Engineer: The target is elongation factor 1-beta from Methanothrix sp.: MPDAIDVKSRATFIPARPVASQDHEVKLMGDAAVRMRVMPESTDVDLEKLAEDIKKAVPSFARMHAIEQKPIAFGLKALIVVTIMDDKGGRSPDEIEEAVRNLPGVESVEVEEVGLI

The starting antibody Fv, with heavy (HC) and light (LC) chains each numbered sequentially, is: VH: QVQLQESGPGLVKPSETLSLTCTVSGGSVTSKKYLWGWIRQPPGKGLEWIGSILGGENTAYNPSLKSRVTISVDTSKNQFSLKMNSMTAADTAVYYCARIDVRLILGGSKMPKKDGDYWGQGTLVTVSS VL: QSALTQPPSVSGAPGQRVAISCTGSSASGSTRLTAHWYQQLPRTAPKLLIYGNSKRPSGVPDRFSGSQSGTSASLVITGLQPEDEADYFCQSFDFSRVAFVFGTGTKVTVL

Predicted structure:
């Protein structure tokens, strides 16, 4: 998917009508999108398998939004991973990053952006 | 022990093509864990990356040089080579071949501390008529 | 186009501390620099000294340390020794250009 993971444009695409109609529901719109670049340790890493492992590793306070492959250099491809979490729940994007970093076949994880949605 | 040794002419005439070879012992040039690269250093100046190849097939080149550079691998001799066309006096430099762990482009967080880098001793190439 | 700027030279007496900065260009758009450092002793090939901003390969003394903040990195040499007289280069990878980028280089002189 050549352009599918531009988190800023895709993550902010919400149906035009907000579902909240009450004051307390409006205050619950504190979700954050966390976009991470996940780099495999070699060109031999099975990126489809790694994507599935990432989905399983995302902590329960967050949810998967998207994963796409992006060419980087020398035949290496990154996985661009977007997760959604509550920005007011006292948890940190660092916990998602660490869970993914610890997977087999992952060389590095870099949080590229954290955006309120 | 991995060892790298550059070979090729020390003198090249302007407009001609430089051809250098790096002979590798103690490891395979087709390994997908390592970048096999060429770096040059004009006398008294800094380091300039020329290009690298991963796994004998995936290359990237310095954008300022890419129109005249080709890096290739000879697996039967365990060598990788540099061809640089249209040489000028500005190309006079010491040319190094090197092996680096590909994880270094990504920060190297999981790279073992003993898996650093290996360089040849360098070969001076002078471009003069 | 230079992406990594270093001071041309620094000096110190034996036993002193010297620091070398490496500053990335904002043109790269990167929010965080990942720097490696190479030491080049006179008439020798460069050798990896620090990687991933702060890690030391085996055999590199702990008087060499690295750090990073924002688009800048720093190499610090404490307890400066005569054998530390060398050129030092930072290096990073520019993902947008798919290119290794070396810093401009710093000559360390031991007085």
């Amino acid at each position: 998917m050549p352009d599918a993971i531009d988190v800023k444009s895709r993550a902010t695409f919400i149906p035009a009508r907000p579902v909240a109609s009450q004051d307390h529901e409006v205050k619950l719109m504190g979700d954050a999108a966390v976009r991470m670049r996940v780099m495999p340790e070699s060109t031999d890493v099975d990126l489809e398998k790694l994507a599935e492992d990432i989905k399983k590793a995302v902590p329960s306070f967050a949810r998967m939004h998207a994963i796409e492959q992006k060419p980087i250099a020398f035949g290496l491809k990154a996985l661009i991973v977007v997760t959604i979490m509550d920005d007011k729940g006292g948890r940190s994007p660092d916990e998602i990053e660490e869970a993914v970093r610890n997977l087999p076949g992952v060389e590095s994880v870099e949080v590229e952006e954290v955006g309120l949605i | 022990q991995v060892q790298l040794q550059e070979s090729g002419p020390g003198l090249v005439k302007p407009s001609e093509t430089l051809s250098l070879t790096c002979t590798v012992s103690g490891g395979s040039v087709t390994s997908k864990k390592y970048l096999w690269g060429w770096i040059r250093q004009p006398p008294g100046k800094g380091l300039e990356w020329i290009g690298s190849i991963l796994g004998g097939e995936n290359t990237a080149y310095n954008p300022s040089l890419k129109s005249r550079v080709t890096i290739s691998v000879d697996t039967s001799k365990n060598q990788f080579s540099l061809k640089m066309n249209s040489m000028t006096a500005a190309d006079t430099a010491v040319y190094y071949c090197a092996r680096i762990d590909v994880r270094l482009i990504l920060g190297g967080s999981k790279m073992p501390k003993k898996d650093g880098d290996y360089w040849g001793q360098g070969t001076l190439v002078t471009v003069s008529s | 186009q230079s992406a990594l700027t270093q001071p041309p030279s620094v000096s110190g007496a034996p036993g002193q501390r010297v620091a070398i900065s490496c500053t990335g260009s904002s043109a790269s758009g990167s929010t965080r620099l990942t720097a490696h450092w190479y030491q080049q002793l006179p008439r020798t090939a460069p050798k990896l000294l620090i990687y991933g901003n702060s890690k030391r390969p085996s055999g590199v003394p702990d008087r060499f340390s690295g750090s990073q903040s924002g688009t800048s990195a720093s190499l610090v040499i404490t307890g400066l020794q005569p054998e530390d007289e060398a050129d030092y280069f930072c290096q990073s990878f520019d993902f947008s250009r798919v290119a290794f980028v070396f810093g401009t280089g710093t000559k360390v002189t031991v007085l």

Analyst: Every structure and outcome here is computed, not measured.

Engineer: What about A to D at HC position 60, with F to I at LC position 95? HC A60 rests against target F74, and LC F95 against target M39 and I72.

Analyst: The pair is predicted to be beneficial and becomes the baseline. HC D60 stays against F74 and hydrogen-bonds to its backbone, while HC N58 stops doing so. LC I95 contacts target R37 and I72. Either change could be responsible.

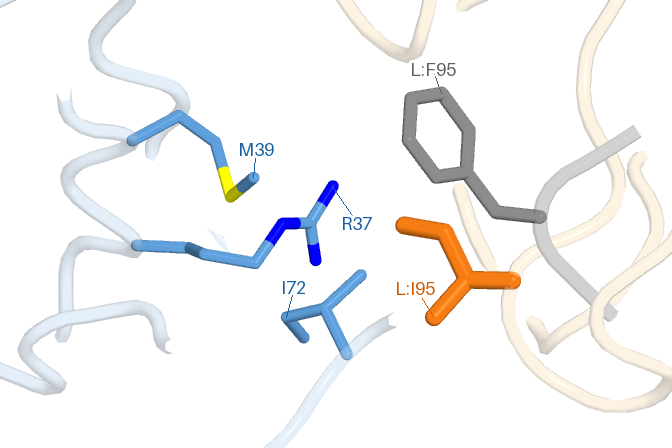
F to I at LC position 95, with the old side chain gray, the new orange, and target R37, M39 and I72 blue. Only one of the repeated predictions is pictured each time, with dashes for its possible hydrogen bonds; a bond that most other predictions lack is treated as absent in the text.

Engineer: And T to D at LC position 31, where threonine has no stable target contact?

Analyst: The prediction is neutral, so the baseline stays. Aspartate makes no lasting contact either, which probably explains the indifference.

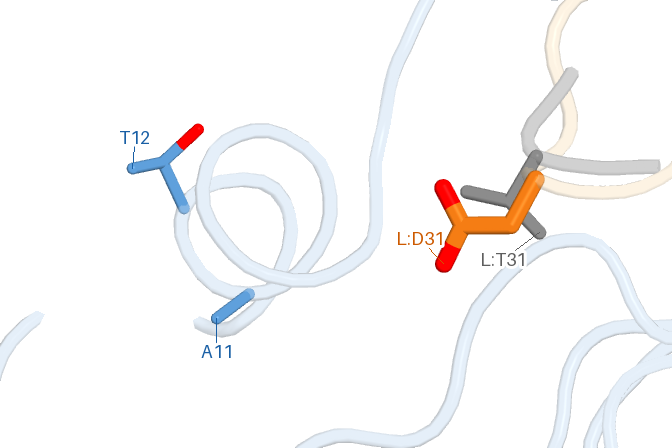
T to D at LC position 31, with target A11 and T12.

Engineer: Suppose that residue goes from T to S, alongside T to W at HC position 59, which grazes target F74?

Analyst: The mutant ranks about level with the baseline and is set aside. HC W59 still only grazes F74, and LC S31 brushes target E110. Neither seems engaged enough to matter.

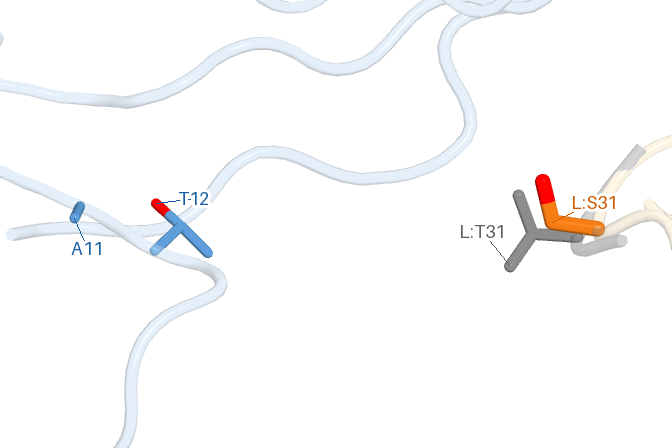
T to S at LC position 31, with target A11 and T12.

Engineer: Take L to A at HC position 54 and G to R at HC position 107. The leucine lies against target F74, and the glycine skims target E107.

Analyst: That ranks worse. Alanine hardly reaches F74. Arginine forms a salt bridge with target E110 but sits near positively charged target R37, and HC K32 loses its salt bridge to target D44. Lost packing, repulsion or both may outweigh the new pairing.

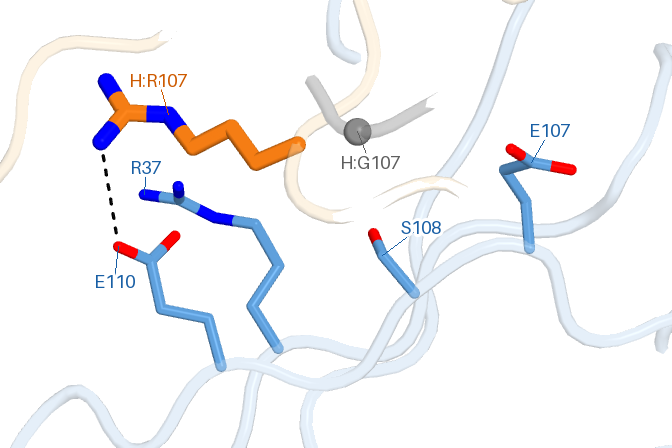
G to R at HC position 107, with target R37, E107, S108 and E110.

Engineer: What happens with K to L at HC position 32, removing the lysine that pairs with target D44?

Analyst: It is predicted to be deleterious. Leucine just brushes target T43 and the binder shifts, gaining some contacts but taking HC S52, L54 and N58 off target F74. The salt bridge likely helps hold the antibody in position.

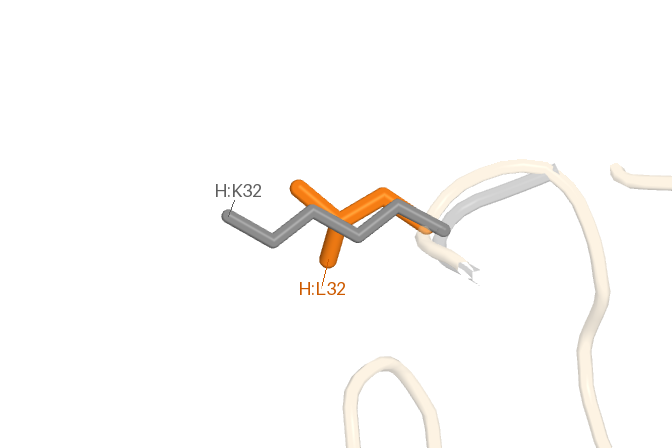
K to L at HC position 32, with the old binder laid onto the new pose.

Engineer: Consider L to H at HC position 106, with F to Y at LC position 93. The leucine contacts target M39, and the phenylalanine target A73 and F74.

Analyst: Together they rank worse. Each keeps those partners, so the contacts don't explain it. Both changes put polar groups against nonpolar surface, which may cost favorable contact with water.

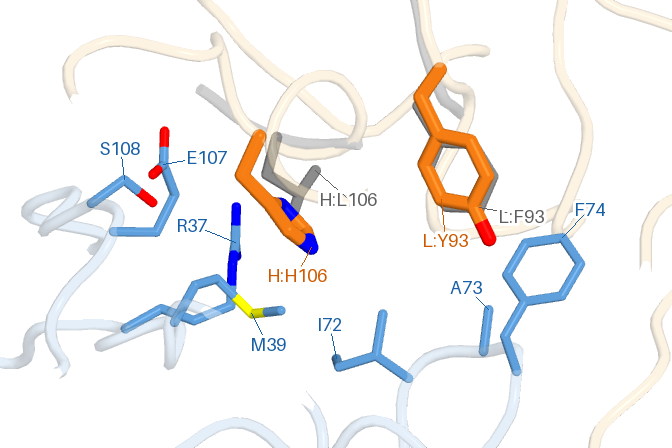
L to H at HC position 106 and F to Y at LC position 93, with target residues including M39, A73 and F74.

Engineer: What if that F to Y accompanies V to Y at LC position 98, where valine touches target A73?

Analyst: This combination is predicted to be deleterious. LC Y98 covers target I72 and A73, but LC Y93 loses steady contact with the target. The larger residue at 98 may crowd it out. Tyrosine at 93 is common to this mutant and the previous one, though neither isolates it.

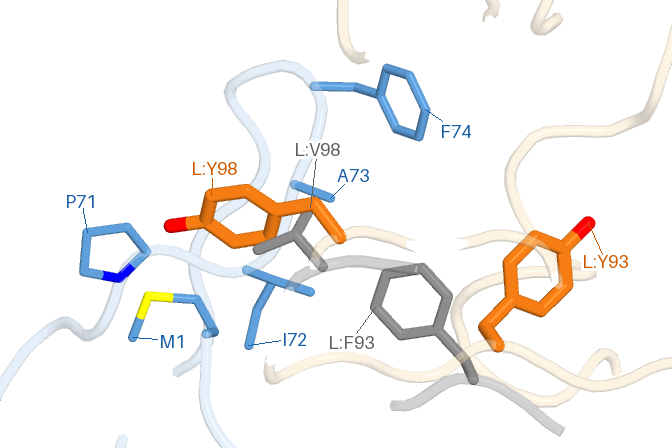
V to Y at LC position 98 and F to Y at LC position 93, with target residues including I72, A73 and F74.

Engineer: How about L to F at HC position 35 and S to M at HC position 109? The leucine meets target F74, while the serine hydrogen-bonds to target E107 through both backbone and side chain.

Analyst: The mutant ranks far worse. HC F35 still meets F74, and HC M109 keeps the backbone bond, but it has no hydroxyl to bond with E107's backbone. That loss, or crowding around F74, could be the cause, despite added contacts from HC L106.

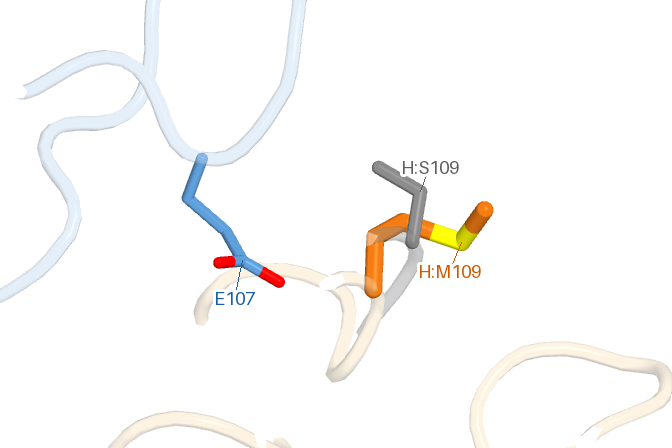
S to M at HC position 109, with target E107.

Engineer: And K to R at HC position 110? Lysine hydrogen-bonds to the backbone of target R101, L103 and V106, and leans on V106 and E107.

Analyst: That comes out neutral in the prediction, leaving the baseline in place. Arginine keeps the bonds to R101 and V106, drops L103, and bonds to E107 through its own backbone. Either long, positive donor apparently suits these carbonyls.

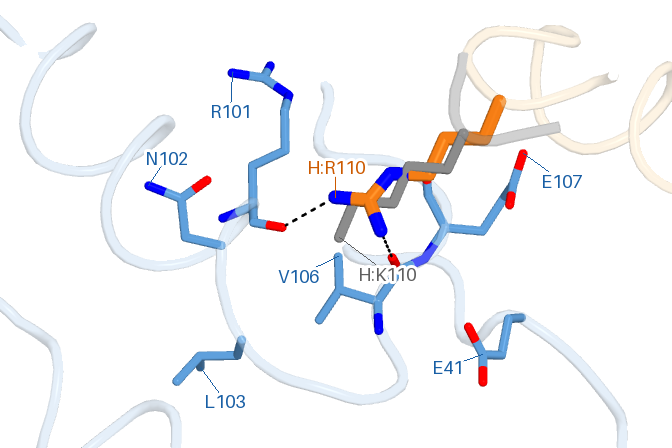
K to R at HC position 110, with target residues including R101, L103, V106 and E107.

Engineer: What of R to W at HC position 103, which lies against target E41 and E107?

Analyst: A deleterious effect is predicted. Tryptophan scarcely reaches E107, and HC S109 loses its hydrogen bonds there. Flexible, positive arginine probably suits this acidic patch and supports the neighboring loop residues.

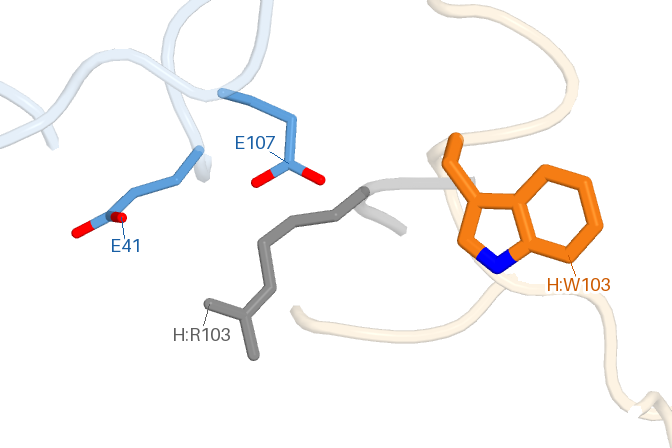
R to W at HC position 103, with target E41 and E107.

Engineer: Take V to T at LC position 98, the valine against target A73.

Analyst: It ranks better and is carried into the baseline. Similarly shaped threonine keeps the A73 contact. Elsewhere, LC R32 gains a salt bridge with target E110, while LC I95 leaves target I72. The benefit may be indirect, through a small adjustment of the light-chain loops.

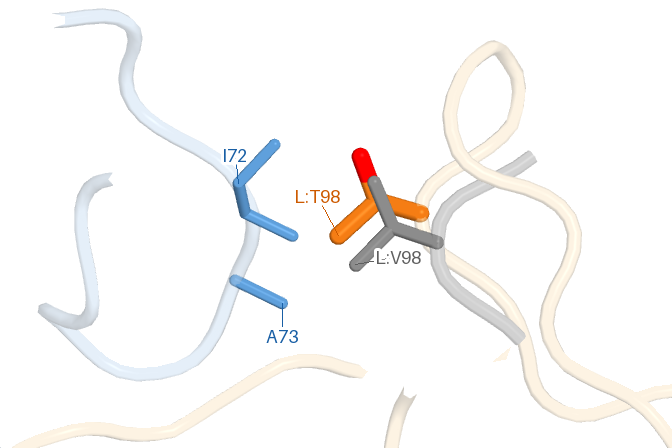
V to T at LC position 98, with target I72 and A73.

Engineer: And V to G at HC position 102, which lightly touches target E41 and L76?

Analyst: The result ranks worse than the updated baseline. Glycine has no steady contact, and the salt bridge from LC R32 to target E110 disappears. Valine may brace the loop, whereas glycine allows more backbone freedom.

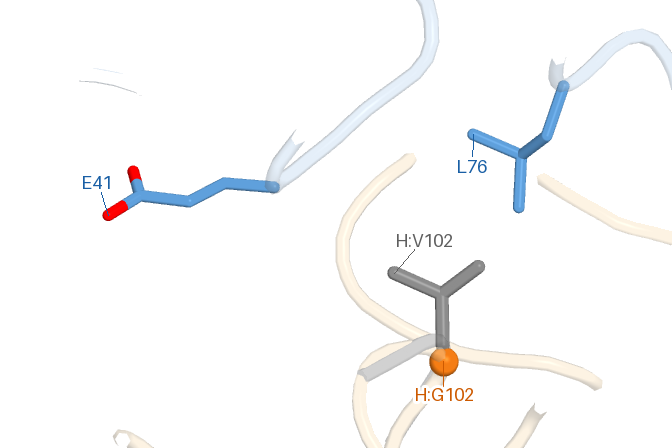
V to G at HC position 102, with target E41 and L76.

Engineer: Suppose we pair G to S at HC position 107 with I to T at LC position 95? The glycine skims target E107 and S108, and the isoleucine rests on target R37.

Analyst: That is predicted to be deleterious. Serine skims the same residues, while threonine replaces packing on R37 with a hydrogen bond. An exposed bond may be worth less than nonpolar contact, or the HC loop may need glycine's flexibility. The pair can't separate these explanations.

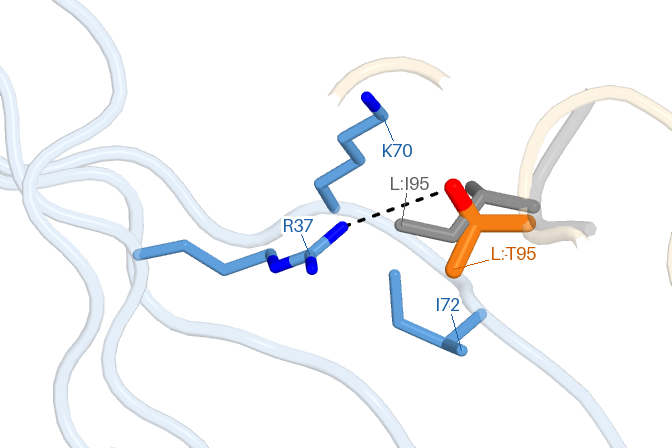
I to T at LC position 95, with target R37, K70 and I72.

Engineer: What about P to R at HC position 112 and T to D at LC position 34? Neither original residue holds a target contact.

Analyst: This mutant ranks far worse. The new residues make no stable target contact either, yet LC R32 loses its salt bridge to target E110. Removing proline might loosen the HC loop, or aspartate might divert LC R32, but the contacts alone don't account for so large a drop.

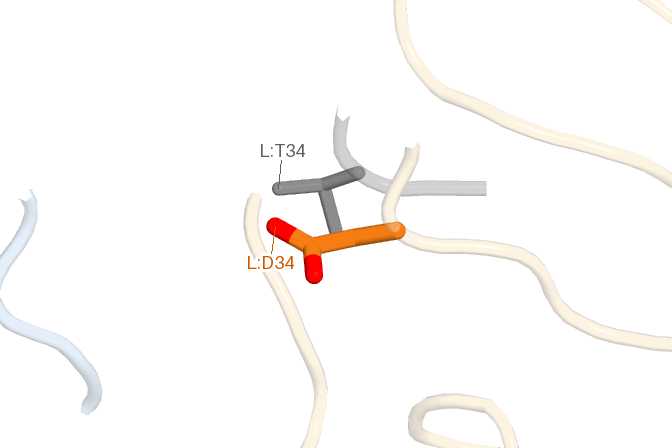
T to D at LC position 34, with no target residue close enough to show.

Engineer: Which design comes out best overall?

Analyst: The one with A to D at HC position 60, F to I at LC position 95 and V to T at LC position 98. It ranks far better than the start, with moderate confidence in its predicted interface: VH: QVQLQESGPGLVKPSETLSLTCTVSGGSVTSKKYLWGWIRQPPGKGLEWIGSILGGENTDYNPSLKSRVTISVDTSKNQFSLKMNSMTAADTAVYYCARIDVRLILGGSKMPKKDGDYWGQGTLVTVSS VL: QSALTQPPSVSGAPGQRVAISCTGSSASGSTRLTAHWYQQLPRTAPKLLIYGNSKRPSGVPDRFSGSQSGTSASLVITGLQPEDEADYFCQSFDISRTAFVFGTGTKVTVL

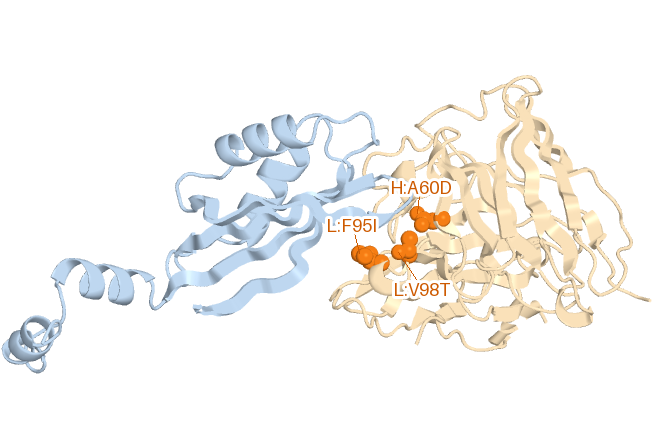
The final complex, target pale blue and binder pale orange, with changed side chains as orange spheres.

Engineer: What does this target want from a binder?

Analyst: The predictions favor enclosing target F74 with nonpolar side chains, including HC L35, W49, L54 and I105 and LC F100, while HC D60 bonds to its backbone. Nearby, nonpolar HC L106 and LC I95 cover target M39 and R37, and LC F93 and compact T98 meet target A73.

Around target E107, they favor backbone hydrogen bonds from HC positions 108 to 110, a small hydroxyl at 109, and lysine or arginine at 110. Positive side chains suit the acidic sites: HC K32 at target D44, HC R103 at target E107 and LC R32 at target E110.

They disfavor removing the charge at HC 32 or 103, or placing glycine at HC 102. Less certainly, since these changes come in pairs, they argue against polar substitutes at HC 106 or LC 93 and 95, a positive charge beside target R37, and disturbing likely loop supports such as HC P112.